The target is a MIP18 family-like domain-containing protein from unclassified Candidatus Peregrinibacteria.

Target sequence: MARKHAKKQGSAKYWKELNKVVDPELNIGIVDLGLIYSIKIKDKNAVVTMTLTSPTCPMANLIIEQIENRMRTFTNLKNVQIEVVWDPPWDKSMINPEIREIMFGF

Starting nanobody, numbered sequentially along the chain: QVQLVESGGGLVRTGGSLRLSCAASGSSVSGLPRKWYRQAPGLQREWIATIGSVVPPTYASSVEGRFTGSRENEETVYLYLNNLEPEDTAVYYCEVRDYNRLRSYWGQGTQVTVSS

Predicted structure:
């Protein structure tokens, strides 16, 4: 079973905006890195479901702060909630295939 | 050992202003974003502002343009409440969320009362 980015929910504009947040160690957008599992919008309430490359990621708070900020630039949203999940656990197969080939050779 | 303490609430007339503060003690949470909420009697607690560490503040539409947040240092943030109206009467709370420890910390709240 080939791994891919998690199924995208919501409009493409939210996904593009979130990909402007980069992992500071890898300099890869977090959508391309496979960290965003879903973006759900209901009644102007946004829930971003995401993960981190490990439970001990030292940059977690900074990355999440930037995600919240980017989502709040959409003025039609009342609330933005970030939900961090660990299932499924992230691995390198979740990285955008084109970027994975360039950065890691597979 | 993490403590958040809000202060600066009080009684003010319509059109008045107050400065709320949120002081966080504990090296693990100082410097992290601070979120402001309020809860009016009989209503659910609502988010009103986030004072970031590395990004500009954000505000709920109900207070944007009237409330302004700032960070004084890693421990202390302020929320300036301007052009207050009676419907701003509430207990104001500060939260810090630490995703490294999977914990949220809250202060005790500070009462703001706006009279006609």
């Amino acid at each position: 079973m080939a791994r891919k980015h998690a199924k995208k929910q919501g409009s493409a504009k939210y996904w593009k905006e979130l990909n402007k947040v980069v992992d500071p160690e890898l300099n890869i957008g977090i959508v391309d890195l496979g960290l965003i599992y879903s973006i759900k919008i209901k009644d102007k309430n946004a829930v971003v479901t995401m993960t981190l490359t490990s439970p001990t990621c030292p940059m977690a708070n900074l990355i999440i702060e930037q995600i919240e900020n980017r989502m709040r630039t959409f003025t039609n949203l009342k609330n933005v909630q970030i939900e961090v999940v660990w299932d499924p656990p992230w691995d390198k197969s979740m990285i955008n295939p084109e970027i994975r080939e360039i950065m890691f050779g597979f | 050992q993490v403590q958040l303490v809000e202060s600066g609430g009080g009684l003010v007339r319509t059109g008045g202003s107050l400065r709320l503060s949120c002081a966080a003690s504990g090296s693990s949470v100082s410097g992290l974003p601070r979120k402001w909420y309020r809860q009016a009697p009989g209503l659910q607690r609502e988010w009103i502002a986030t004072i970031g560490s590395v990004v500009p503040p954000t505000y709920a539409s109900s207070v944007e343009g009237r409330f302004t947040g700032s960070r004084e240092n890693e421990e202390t943030v302020y929320l300036y409440l301007n052009n207050l109206e009676p419907e701003d009467t509430a207990v104001y709370y500060c939260e810090v969320r630490d995703y490294n420890r999977l914990r949220s910390y809250w202060g005790q709240g500070t009462q703001v009362t706006v009279s006609s």

Every structure and outcome here is a computed prediction, and none has been measured in an experiment.

## Candidate 1: position 54

We begin in the binder's CDR2, changing Val54 to Ser. The valine rests against the target's Leu62, and its backbone hydrogen-bonds to the target's Glu65.

The modelled interface deteriorates, and the binder has no reliable placement. Serine could still make the backbone bond, so the likely loss is the nonpolar contact with Leu62.

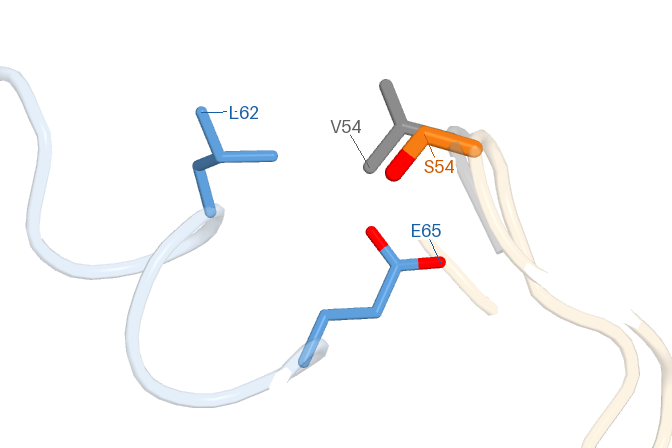
Val54 to Ser near Leu62 and Glu65, with the old side chain gray, the new one orange and target residues blue. Here and below, any dashes link polar atoms that lie close in one sampled model; some don't hold up in repeat predictions, and the text doesn't count them.

## Candidate 2: positions 35 and 99

Back on the starting design, we change Lys35 to Asn and Tyr99 to Met. The lysine, in CDR1, forms a salt bridge with the target's Glu68. The tyrosine, in CDR3, lies against the target's Ile64 and Val84, and its backbone bonds to Asn61.

The predicted effect is negative. No dependable complex emerges, and this pair alone cannot tell us which change is responsible.

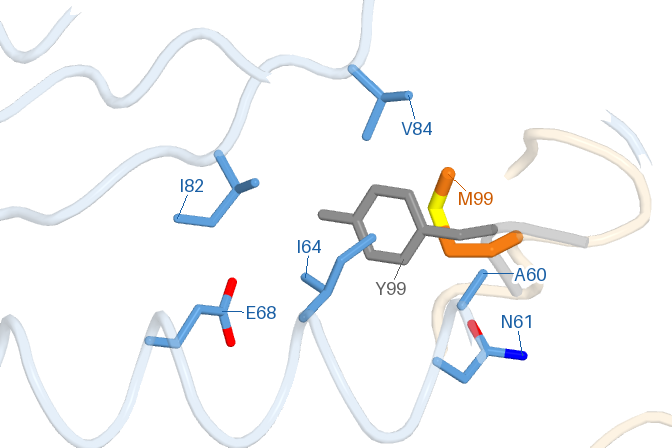
Tyr99 to Met, overlaid on the earlier pose, with the target's Ala60, Asn61, Ile64, Glu68, Ile82 and Val84.

## Candidate 3: position 98

Next comes Asp98 to Phe, in CDR3, where the aspartate hydrogen-bonds to the target's Asn61.

Here the modelled interface deteriorates, leaving the binding position uncertain. Phenylalanine cannot make that side-chain bond, and its ring may be too bulky for this polar spot.

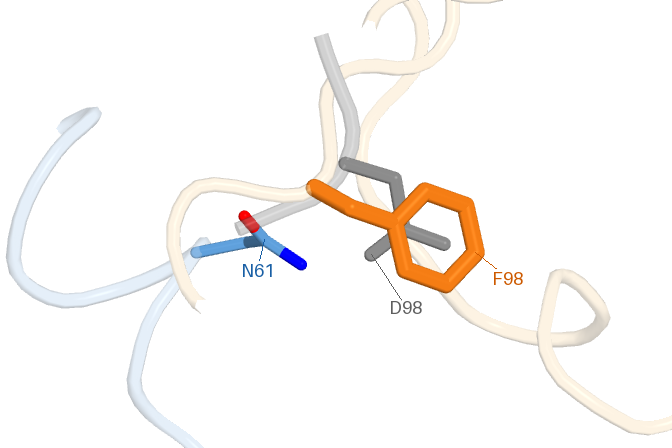
Asp98 to Phe beside the target's Asn61.

## Candidate 4: positions 33 and 99

This candidate pairs Pro33 to Ala with Tyr99 to Met. The CDR1 proline leans on the target's Glu65, while the tyrosine covers Ile64 and Val84.

The predicted effect is negative, with no trustworthy pose. Suspicion falls on Met99, shared with candidate 2, though it has not yet been tested alone.

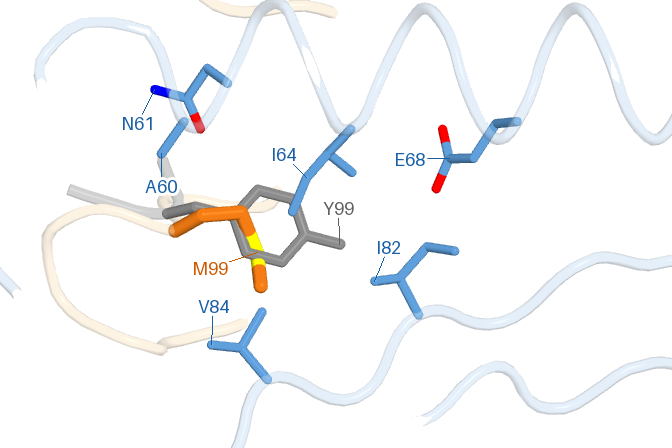
Tyr99 to Met among the target's Ala60, Asn61, Ile64, Glu68, Ile82 and Val84.

## Candidate 5: position 56

Now we change Pro56 to Ser. This CDR2 proline only grazes the target's Asn69.

The modelled interface is essentially unchanged, and we keep the starting design. Serine makes no lasting contact, which suggests that the proline's light touch contributes little.

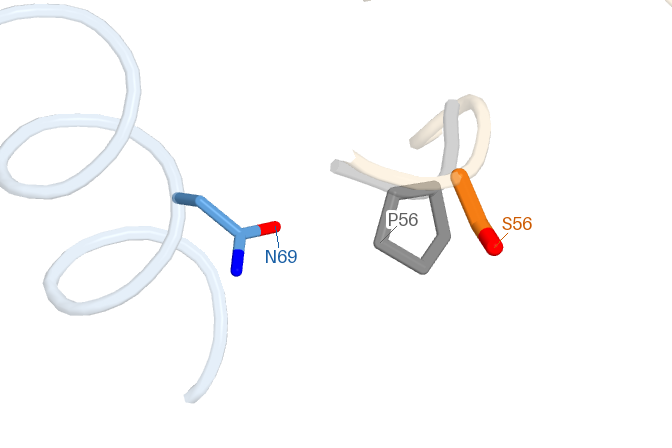
Pro56 to Ser near the target's Asn69.

## Candidate 6: position 101

Consider Arg101 to Thr, at a CDR3 position with no consistent target contact.

The modelled interface improves, making this the best design so far. Threonine does not engage the target either, but the binder's Tyr99 now reaches the target's Ile82, and its Leu102 meets Val84. Perhaps the shorter, uncharged side chain lets the loop settle differently.

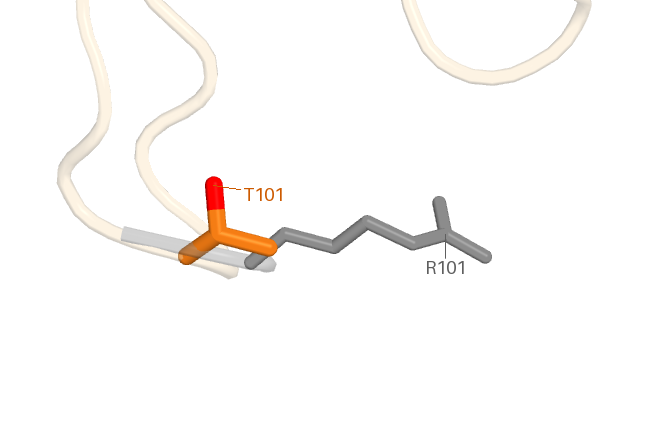
Arg101 to Thr, with no target residue close enough to draw.

## Candidate 7: positions 52 and 54

With Thr101 in place, we change Gly52 to Ala and Val54 to Ala, both in CDR2. The glycine brushes the target's Glu65, and the valine sits against Leu62 and Glu65.

The predicted effect is strongly negative, and the binder finds no clear position. Shrinking residue 54 may cost packing, while a methyl group at 52 may crowd the loop; we cannot separate the two.

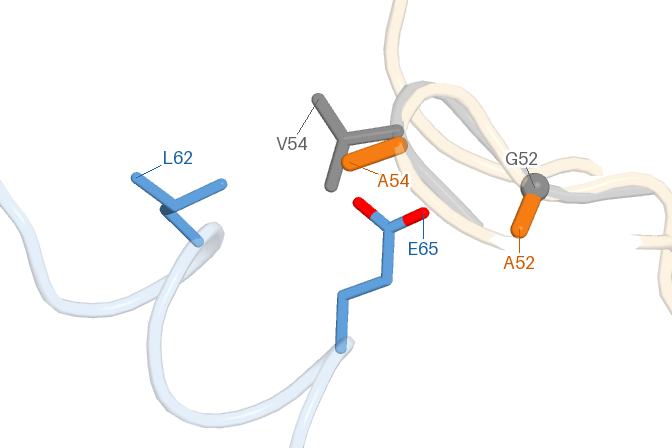
Val54 to Ala and Gly52 to Ala, overlaid on the earlier pose, with the target's Leu62 and Glu65.

## Candidate 8: positions 54 and 102

Here the changes are Val54 to Leu and Leu102 to Asn. The valine contacts the target's Leu62 and Glu65, and the leucine contacts Val84.

The modelled interface deteriorates sharply, with no credible docking. Leucine branches farther from the backbone than valine and may fit poorly, while asparagine puts a polar group at a hydrophobic contact. Either could be responsible.

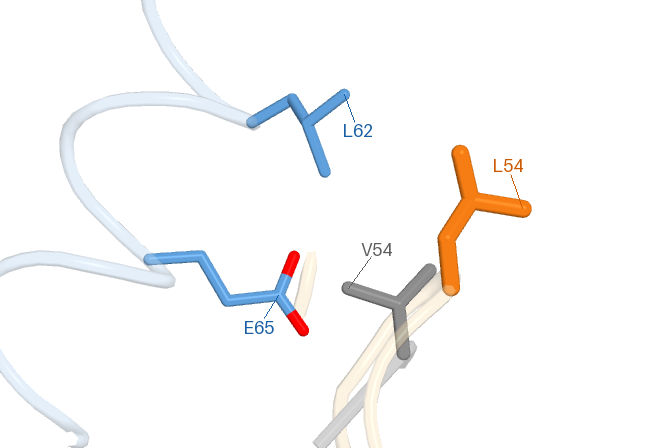
Val54 to Leu beside the target's Leu62 and Glu65.

## Candidate 9: position 99

We now take Tyr99 to Met by itself. The tyrosine currently spans the target's Ile64, Ile82 and Val84, with a backbone bond to Asn61.

The predicted effect is very negative, and the pose becomes unreliable. A flexible methionine apparently cannot stand in for the broad, rigid ring. This change could also account for candidates 2 and 4, leaving its partners there unjudged.

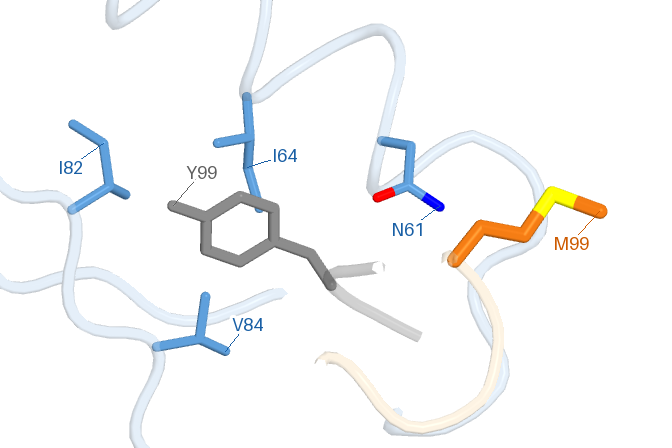
Tyr99 to Met, overlaid on the earlier pose, with the target's Asn61, Ile64, Ile82 and Val84.

## Candidate 10: positions 53 and 100

Next we combine Ser53 to Asn with Asn100 to Gly. The CDR2 serine bonds to the target's Glu65 through both backbone and side chain. The CDR3 asparagine bonds to the target's Asn61 and the backbone of Cys57.

A large deterioration of the modelled interface follows, with no settled arrangement. Glycine has no side chain to bond with, and asparagine may be too long to mimic serine, but their shares are unknown.

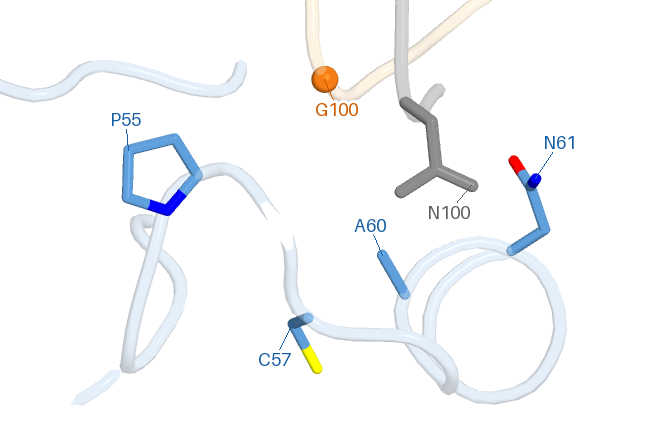
Asn100 to Gly with the target's Pro55, Cys57, Ala60 and Asn61.

## Candidate 11: positions 33 and 52

We change Pro33 to Asn and Gly52 to Ala. Both old residues touch the target's Glu65, the glycine only lightly.

The predicted effect is markedly negative, and no convincing complex forms. Ala52 also appeared in candidate 7, hinting at limited room there, although Asn33 could contribute too.

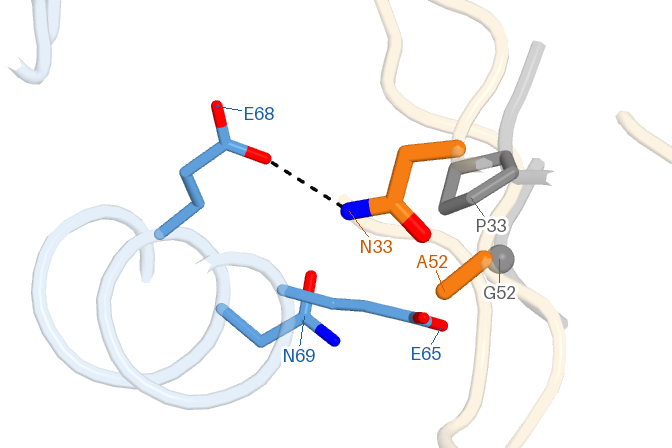
Pro33 to Asn and Gly52 to Ala near the target's Glu65, Glu68 and Asn69.

## Candidate 12: positions 33 and 57

This time it is Pro33 to Ala with Pro57 to Asn. Pro33 rests on the target's Glu65, whereas Pro57, in CDR2, has no persistent contact.

The predicted effect is positive, and both changes join the best design so far. Ala33 keeps the Glu65 contact, Asn57 stays off the target, and the binder's Val55 gains a contact with the target's Gln66. Removing the prolines may let the loops adjust to the target's helix.

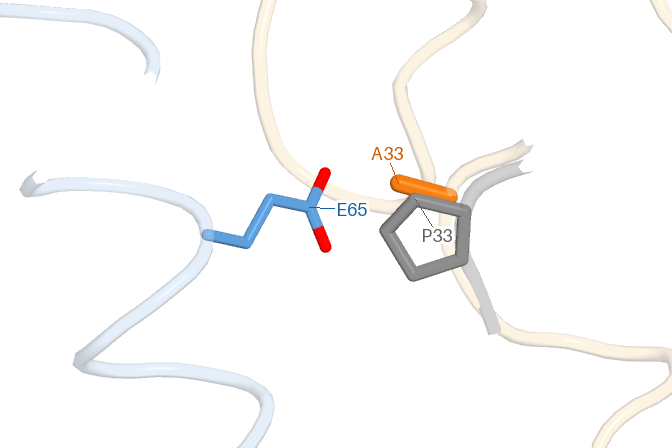
Pro33 to Ala beside the target's Glu65.

## Candidate 13: positions 32 and 33

Within CDR1, we change Leu32 to Tyr and Ala33 to Trp. These residues lie against the target's Asn61 and Glu65, respectively.

The modelled interface deteriorates greatly. Yet Tyr32 touches and hydrogen-bonds to Asn61, Trp33 spreads over Ile64, Glu65 and Glu68, and the binder's Tyr99 gains packing on Asn61. The binder's Asp98 does lose its bond to Asn61, but the contacts hardly explain so large a drop. The added bulk may strain the fit.

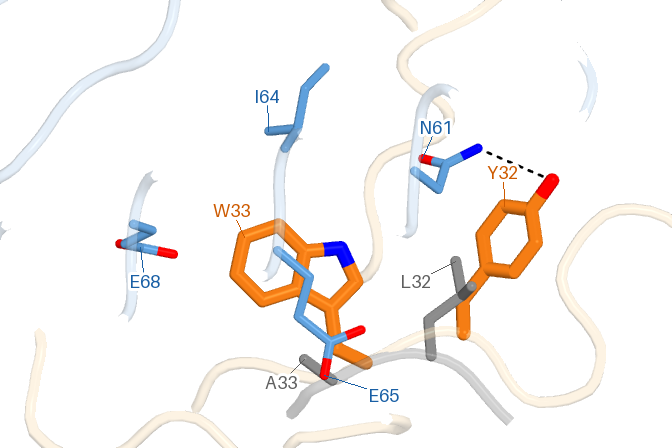
Ala33 to Trp and Leu32 to Tyr with the target's Asn61, Ile64, Glu65 and Glu68.

## Candidate 14: position 102

Now take Leu102 to Val, where the binder's leucine meets the target's Val84.

The predicted effect is heavily negative. Valine holds no regular contact with the target, probably because it is too short. Together with candidate 8, this suggests a need for both reach and hydrophobic character.

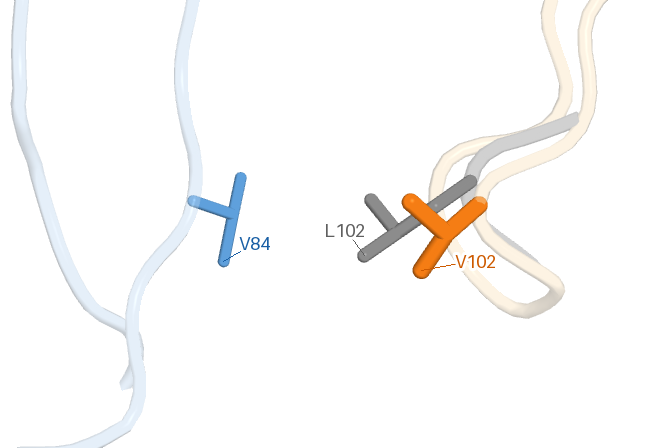
Leu102 to Val near the target's Val84.

## Candidate 15: positions 32 and 54

We pair Leu32 to Thr with Val54 to Ile. The leucine contacts the target's Asn61, and the valine contacts Leu62 and Glu65.

The modelled interface improves, and we carry both forward. Thr32 only skims Asn61, while Ile54 keeps valine's contacts and adds Gln66. The binder's Arg97 now bonds to Asn61 and lies against Ile64, as Asp98 and Tyr99 lose their bonds to Asn61. Its framework Trp47 gains a backbone bond to the target's Asn79.

Isoleucine extends valine while keeping its branch near the backbone, which serine, alanine and leucine lack. That may suit this site, though Thr32 could share the credit.

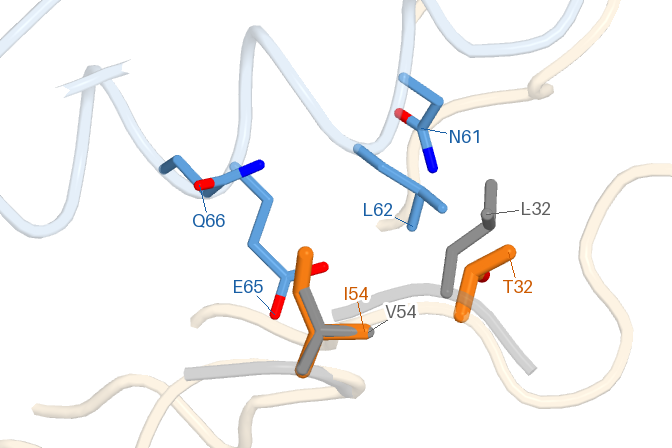
Val54 to Ile and Leu32 to Thr with the target's Asn61, Leu62, Glu65 and Gln66.

## Candidate 16: position 35

Here is Lys35 to Asn on its own. The lysine lies along the target's Glu68 and forms a salt bridge with it.

The predicted effect is positive, so Asn35 enters the best design so far. It hydrogen-bonds to the target's Arg72, as the binder's Tyr37 and Thr50 now do too. Lysine sat near that like-charged arginine in earlier models, and a short neutral amide plausibly lets Arg72 settle in, outweighing the lost salt bridge.

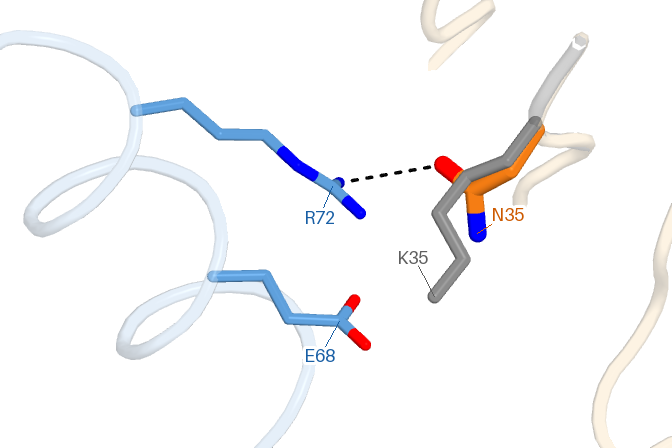
Lys35 to Asn with the target's Glu68 and Arg72.

## Candidate 17: positions 33 and 52

We change Ala33 to Pro and Gly52 to Phe. The alanine rests on the target's Glu65, which the glycine just brushes.

The modelled interface deteriorates severely, with no dependable placement. A phenyl ring may not fit where glycine sat, but the proline could also be responsible.

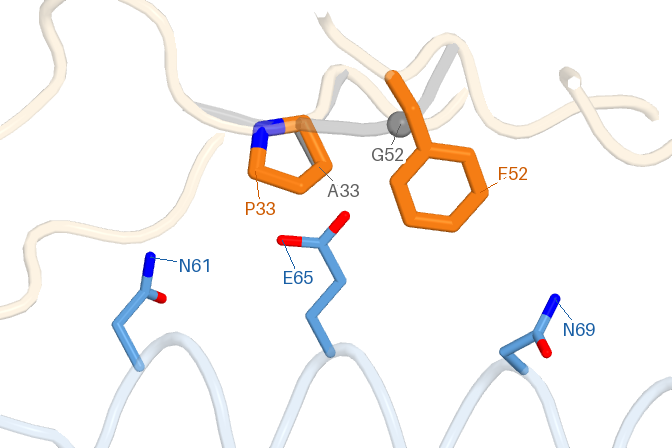
Gly52 to Phe and Ala33 to Pro, overlaid on the earlier pose, with the target's Asn61, Glu65 and Asn69.

## Candidate 18: position 33

Now we make only the change from Ala33 to Pro, at the contact with the target's Glu65.

The predicted effect is strongly negative. Proline still touches Glu65, but the binder's Val55 loses the target's Gln66, and its Arg97 loses its bonds to Asn61. Proline's rigidity probably disturbs how the neighboring loops sit, supporting a role for Ala33 in candidate 12.

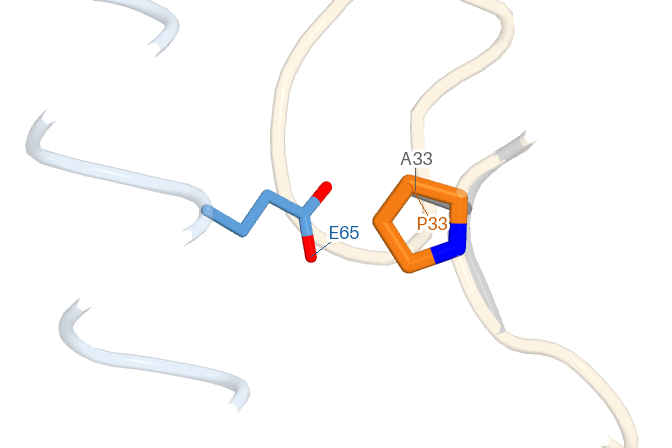
Ala33 to Pro beside the target's Glu65.

## What this target wants

The best design overall is candidate 16, with a confidently modelled interface far better than the starting one. It carries Leu32 to Thr, Pro33 to Ala, Lys35 to Asn, Val54 to Ile, Pro57 to Asn and Arg101 to Thr.

Final sequence: QVQLVESGGGLVRTGGSLRLSCAASGSSVSGTARNWYRQAPGLQREWIATIGSIVPNTYASSVEGRFTGSRENEETVYLYLNNLEPEDTAVYYCEVRDYNTLRSYWGQGTQVTVSS

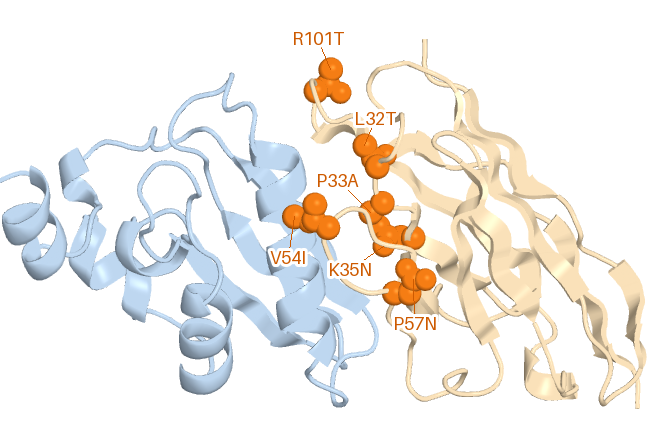
The whole final complex, with the target pale blue, the binder pale orange and changed side chains as orange spheres.

The predictions favor a binder that follows the target's helical face from Ala60 to Arg72. In CDR2, Ser53 and the backbone of residues 53 to 55 hydrogen-bond to the target's Glu65. Position 54 seems to need a hydrophobic side chain branched near the backbone, against the target's Leu62. In CDR1, small alanine is favored at 33. Neutral, polar Asn35 joins Tyr37 and Thr50 around the target's Arg72, with Trp47 packed alongside.

In CDR3, the predictions favor an aromatic ring at 99, threonine over arginine at 101, and leucine's reach at 102. Tyr99 ends up against the target's Asn61, and Leu102 against Ala60, Asn61 and Ile64. The binder's Arg97 bonds to Asn61 and forms a salt bridge with Glu68. Framework residues 44 to 47 add contacts with the target's Asn45, Lys78 and Asn79.

The predictions argue against proline at 33, lysine at 35, serine at 54, methionine at 99 and valine at 102, and against phenylalanine at 98 in the starting design. Paired large aromatics at 32 and 33 are also disfavored despite their extra contacts. Keeping Gly52 looks prudent, though its replacements were only tested alongside other changes.